Biochemist: The target is a bacterial protein containing a DUF6036 domain, and the binder is a nanobody. Both chains are numbered sequentially, without an antibody numbering scheme.

Target: MGKTSVRFASVEDVIVHKVIAGRPRDLEDVRSILIKNPGVDLAYVRRWLKEFSEALAEPFLERFEQTWEESQ

Starting nanobody: QVQLQESGGGLVQPGGSLRLSCAASGSILRFFIMGWYRQAPGKQRELVAAIFNDGSTIYADSVKGRFTISRDNAKNTVYLQMNSLKPEDTAVYYCTAKEYRSDDLYWGQGTQVTVSS

Structure prediction before any mutation:
């Protein structure tokens, strides 16, 4: 029943935003979100982080992958 | 269907300023991210600046300190204030927008910025 309202950021959008922000607190939040939400759409998160990584020449995708590995 | 219309481009001397505007055909509150990309002839497009739903911003290193992205929700418009312009900033500038939990990135038609002595 968990259809997402268009007014609110999805769990996936929150992860993308926090990985881009990249502060230690943001990455701690991402770890918690991933633990609490095992059904997160990882393909969506990876697609957008790849886009922003290429556009800004920043290792956002790698930052996410490290955080994902740590949450397992 | 969202339409984004850029304006404010033109010819300017190095060191000059321009303000780009991007008017959306509807409420910009529907977007998680709005931003500006640019593309110079023969080069790949690059993200210049973006603004998130909570007002936080990101910038390419090449424009930090010179460009400012902002938005006016009442006017459904996003702006790019470009100061201290350099010839390297010459490009077509595209407004972009991303809805929440969407695979789509909407693009405007582009506005030309030319920085030349």
């Amino acid at each position: 029943m968990g259809k997402t309202s268009v007014r609110f950021a999805s769990v996936e959008d929150v992860i993308v935003h926090k990985v881009i922000a990249g502060r230690p607190r943001d990455l701690e939040d991402v770890r918690s979100i991933l633990i609490k939400n095992p059904g997160v759409d990882l393909a969506y998160v990876r697609r957008w982080l790849k886009e922003f990584s290429e556009a800004l020449a920043e290792p956002f995708l790698e930052r996410f992958e490290q955080t994902w590995e740590e949450s397992q | 269907q969202v339409q984004l219309q850029e304006s404010g481009g033109g010819l300017v001397q190095p060191g000059g300023s321009l303000r780009l505007s991007c008017a959306a055909s509807g409420s910009i509150l529907r977007f998680f991210i709005m931003g500006w990309y640019r593309q110079a002839p023969g080069k790949q497009r690059e993200l210049v600046a973006a603004i998130f739903n909570d007002g936080s911003t990101i910038y390419a290193d090449s424009v930090k300190g010179r460009f400012t992205i902002s938005r006016d929700n009442a006017k459904n418009t996003v702006y790019l204030q470009m100061n201290s312009l350099k010839p390297e900033d010459t490009a077509v500038y595209y407004c972009t927008a991303k809805e929440y939990r969407s695979d789509d990135l909407y693009w405007g038609q582009g506005t030309q910025v030319t920085v030349s002595s």

Where is the site?

Structural biologist: It is mostly helical, spanning target residues E12 to I20 and Y44 to L56, with loop residues R7 to S10 and E58 alongside. Every structure and binding change here comes from computation, with no measurement to confirm it.

Biochemist: Is the target predicted to be bound less tightly after Y100F?

Structural biologist: No, about equally tightly. This CDR3 ring rests on target F8 and A9, and without its hydroxyl it also reaches V6 and R7. The hydroxyl seems dispensable, but the parent sequence stays.

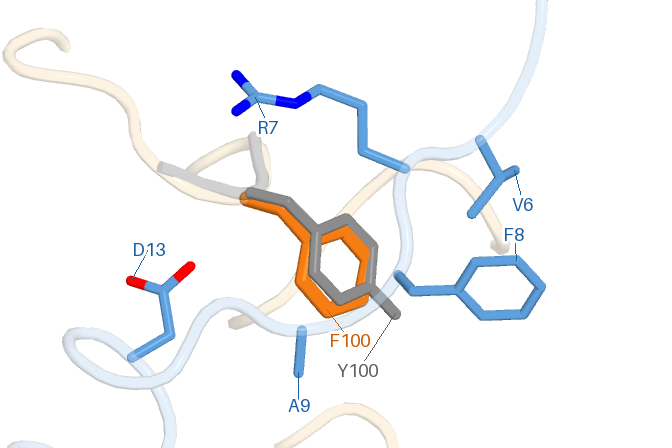
Y100F near target V6, R7, F8, A9 and D13, with the old side chain gray, the new one orange and the target's residues blue. Each close-up shows one of several predicted models, with close polar atoms joined by dashes; the text goes by what most predictions agree on, which may be fewer bonds.

Biochemist: I only want predicted gains. Does F52I/D54N qualify?

Structural biologist: It doesn't; predicted binding drops sharply. In CDR2, the binder's F52 lies against target H17 and I20, while D54 only grazes H17. The variant has no reliable placement. Losing the broad ring is the likelier cause, though the substitutions aren't separated.

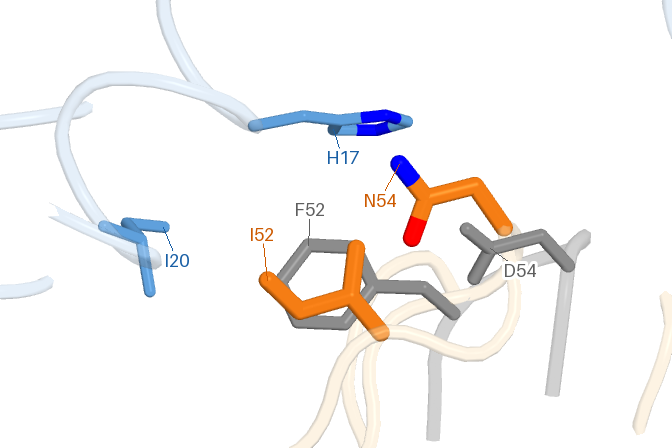
F52I/D54N beside target H17 and I20.

Biochemist: Say whether K98R raises predicted binding.

Structural biologist: It doesn't; it lowers it. K98 in CDR3 forms a salt bridge with target D13, hydrogen-bonds to Y44 and leans on W48. Arginine keeps the charge but yields no dependable model, suggesting that lysine's size and shape matter too.

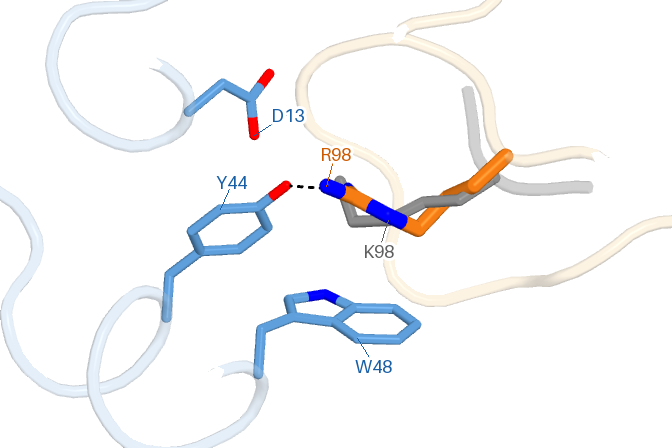
K98R among target D13, Y44 and W48.

Biochemist: Is Y59M/K98S modelled as a stronger binder?

Structural biologist: No, a much weaker one, with no trustworthy pose. Y59 in CDR2 only brushes target L56, so I suspect position 98, where serine has neither the charge to pair with D13 nor lysine's reach.

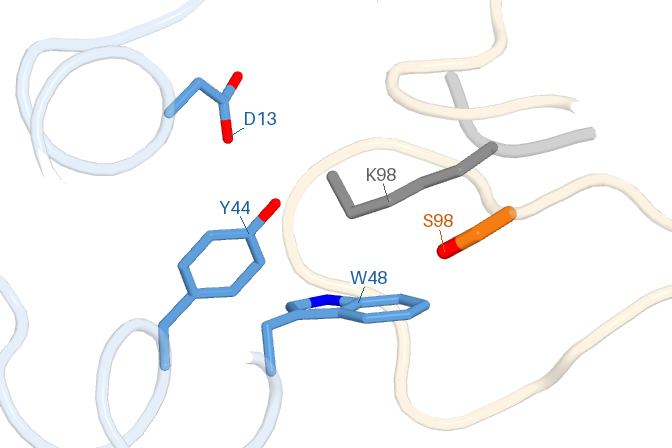
K98S with target D13, Y44 and W48.

Biochemist: In your opinion, does I33T push predicted affinity up or down?

Structural biologist: Down. I33 in CDR1 sits against the target's F52. Threonine is smaller and polar, probably a poorer partner for that ring, and the complex becomes uncertain.

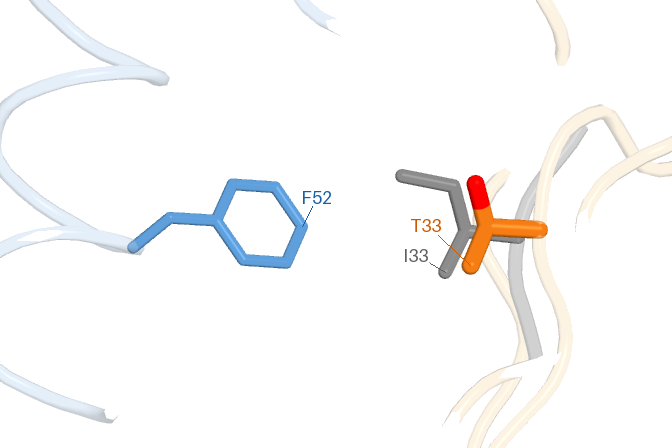
I33T next to target F52.

Biochemist: Should I expect looser binding after F52P/I58F?

Structural biologist: Yes, far looser in the prediction, with no convincing pose. Proline removes the ring that covers target H17 and I20 and may distort CDR2. Phenylalanine adds bulk where I58, also in CDR2, fits against target I20 and L56. Either could be responsible.

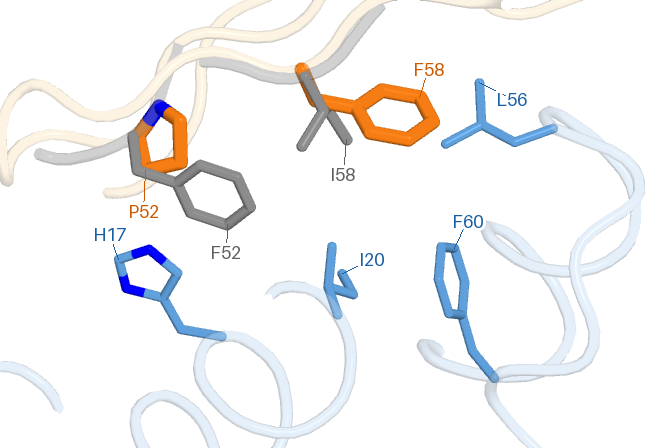
F52P/I58F laid onto the parent's pose, with target H17, I20, L56 and F60.

Biochemist: Does Y100F/D104S qualify as a predicted improvement?

Structural biologist: It qualifies; computed binding goes up. F100 keeps target F8 and A9 and adds R7, while CDR3 position 104 merely skims W48 before and after. Since Y100F alone changes little, D104S seems to matter, by itself or in combination. Its contacts don't say why, though shedding a negative charge might help near an acidic target surface. This becomes the parent sequence.

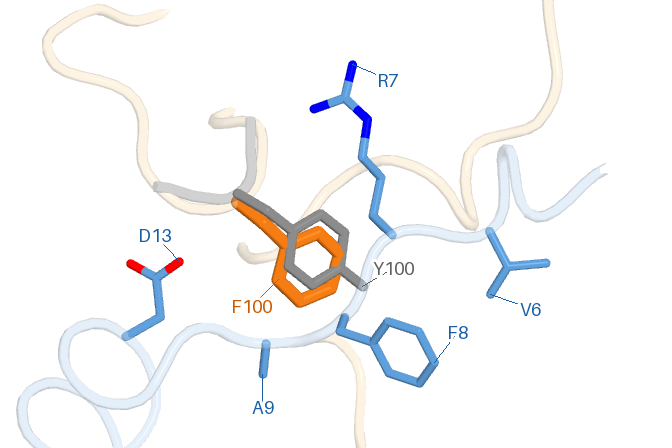
Y100F with target V6, R7, F8, A9 and D13.

Biochemist: Tell me whether F52N/K98V raises modelled binding.

Structural biologist: It doesn't; it lowers it greatly, leaving no credible pose. Asparagine gives up the aromatic surface facing target H17 and I20, and valine cannot make lysine's bonds to D13 and Y44. The blame can't be divided between them.

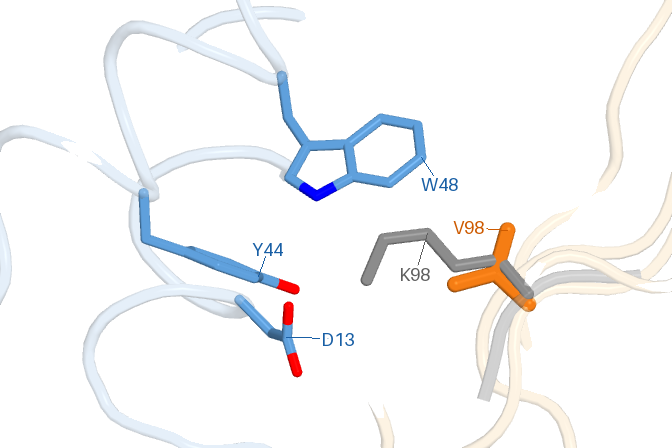
K98V laid onto the parent's pose, with target D13, Y44 and W48.

Biochemist: Is the R101K/S102E variant predicted to be stronger?

Structural biologist: No, much weaker. R101 in CDR3 forms salt bridges with target E12 and D41 and lies along S10 and Y44. Lysine keeps only the S10 contact and a backbone hydrogen bond to D13. Position 102 loses its backbone hydrogen bonds to Y44 and W48. Arginine's broad tip may be needed to span both acids, or glutamate may displace the loop.

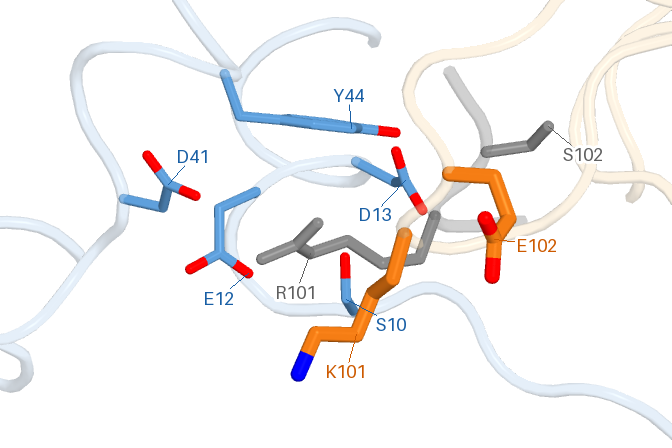
R101K/S102E near target S10, E12, D13, D41 and Y44.

Biochemist: Which way does S102A move computed affinity?

Structural biologist: Up. Alanine preserves the backbone hydrogen bonds to target Y44 and W48, and R101 gains one to Y44, although F100 loses touch with R7. A small side chain without a hydroxyl may let the loop settle better. S102A joins the parent sequence.

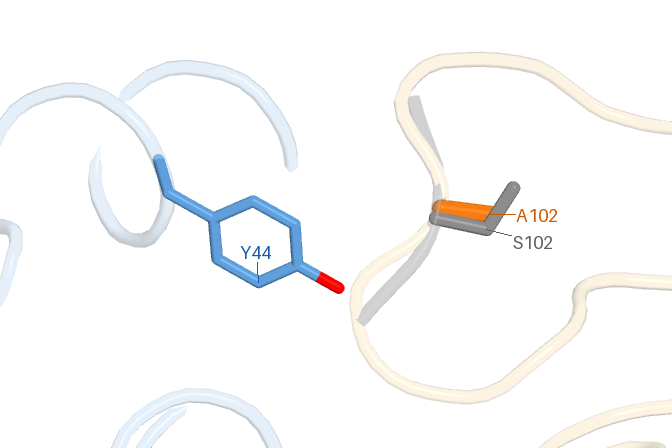
S102A beside target Y44.

Biochemist: Will the predicted hold on the target loosen after D103S?

Structural biologist: Yes, greatly. This CDR3 position makes a backbone hydrogen bond to target R47 with either residue, so the contacts don't explain the drop. In the starting model D103 also forms a salt bridge with R47, which hints that its charge matters.

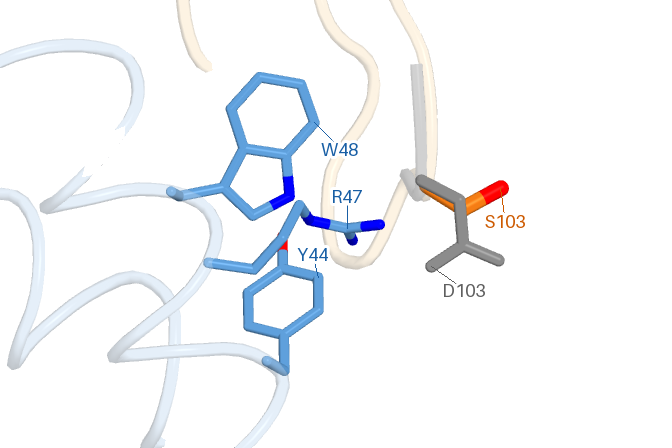
D103S near target Y44, R47 and W48.

Biochemist: Does I58F/L105N make the cut for better predicted binding?

Structural biologist: It doesn't; computed binding falls steeply, and the pose is unreliable. I58 meets target I20, and L105 in CDR3 meets W48. The ring may crowd the first contact and the polar amide may weaken the second, but neither substitution appears alone.

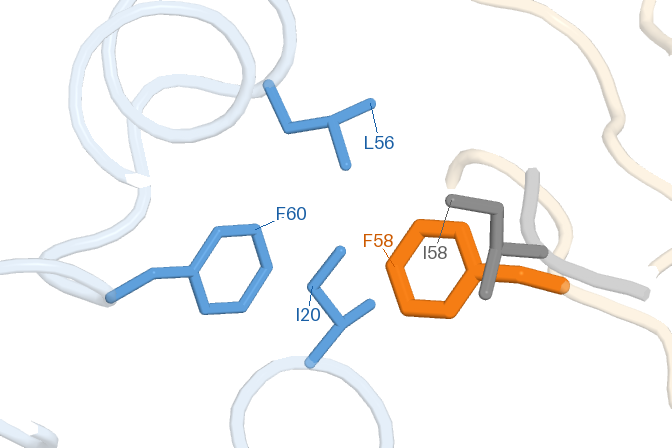
I58F with target I20, L56 and F60.

Biochemist: Say whether I33L raises predicted binding.

Structural biologist: It does. Leucine still rests on the target's F52. Elsewhere the binder's F32 gains contact with V16 and F100 with D13, while R101 loses some packing against E12 and Y44. Different branching may let the surfaces seat better. I33L enters the parent sequence.

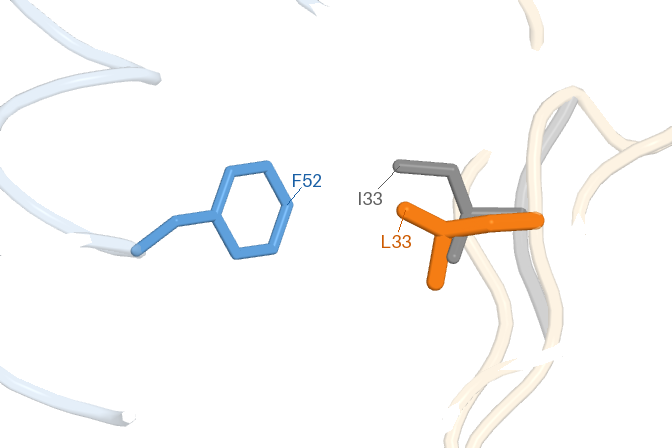
I33L against target F52.

Biochemist: Is L33K a stronger binder in the model?

Structural biologist: No, a far weaker one, without a dependable pose. It puts a charge where leucine meets the target's F52 ring. Together with threonine's result, that suggests this spot needs a nonpolar side chain.

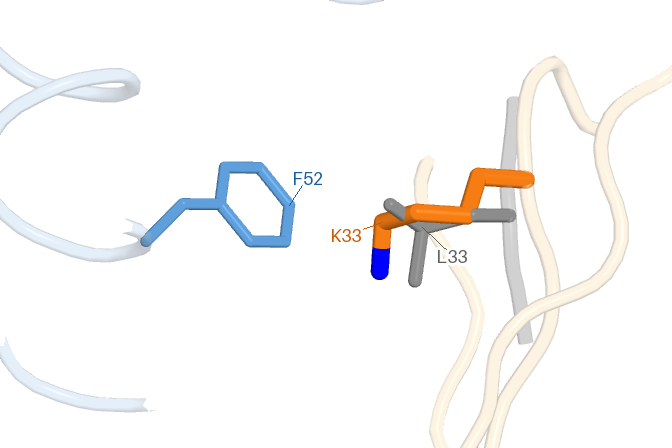
L33K facing target F52.

Biochemist: What's your view of L105F: predicted affinity up or down?

Structural biologist: Down. Phenylalanine keeps leucine's contact with target W48 and adds E51 and F52, but A102 loses its backbone hydrogen bond to Y44. The larger ring may nudge CDR3 out of place, so touching more residues need not help.

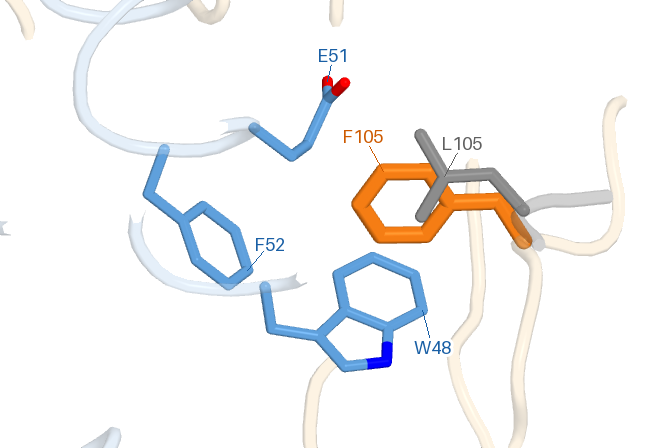
L105F among target W48, E51 and F52.

Biochemist: Is binding expected to be less tight after R30M?

Structural biologist: No, it's predicted to be about as tight. R30 in CDR1 has no consistent target contact, and methionine only grazes F8. R101 regains packing on Y44, while A102 loses its hydrogen bond there. The position seems peripheral, and the parent sequence stands.

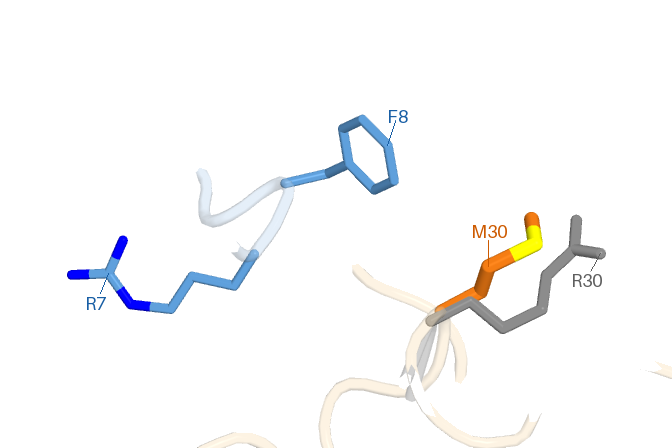
R30M near target R7 and F8.

Biochemist: Which design comes out best overall?

Structural biologist: The one carrying I33L/Y100F/S102A/D104S. It is predicted to bind far better than the start, with a confidently modelled interface.

Final nanobody: QVQLQESGGGLVQPGGSLRLSCAASGSILRFFLMGWYRQAPGKQRELVAAIFNDGSTIYADSVKGRFTISRDNAKNTVYLQMNSLKPEDTAVYYCTAKEFRADSLYWGQGTQVTVSS

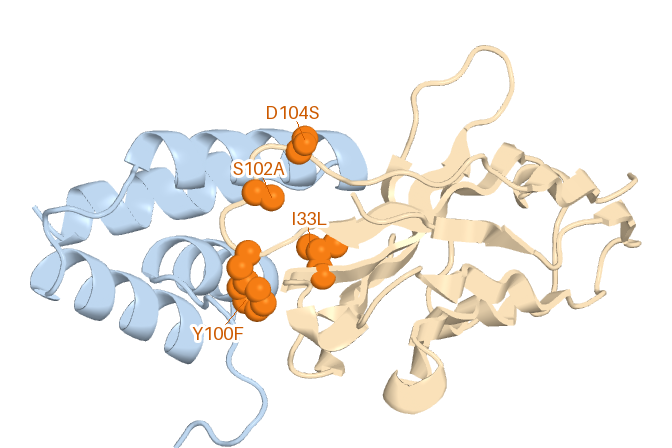
The whole final complex, with the target pale blue, the binder pale orange and the side chains that differ from the start as orange spheres.

Biochemist: What does this target want from a binder?

Structural biologist: The predictions favor a CDR3 with lysine at 98 for target D13, Y44 and W48, and aspartate at 103 near R47. They favor a ring at 100 over the R7 to A9 loop, and a small alanine at 102, where the backbone bonds to Y44 and W48. Arginine at 101 facing E12 and serine at 104 also look preferable, though that evidence comes from paired substitutions.

Nonpolar contacts carry much of the rest: leucine at 33 on the target's F52, and leucine at 105 on W48. The binder's F52 and I58, against target H17, I20 and L56, seem worth keeping, although they too change only in pairs. Binder F32, Y37 and L47 add contacts, but no variant probes them.

The predictions argue against polar or charged residues at 33, replacing K98 even with arginine, removing the acid at 103, and extra bulk at 105.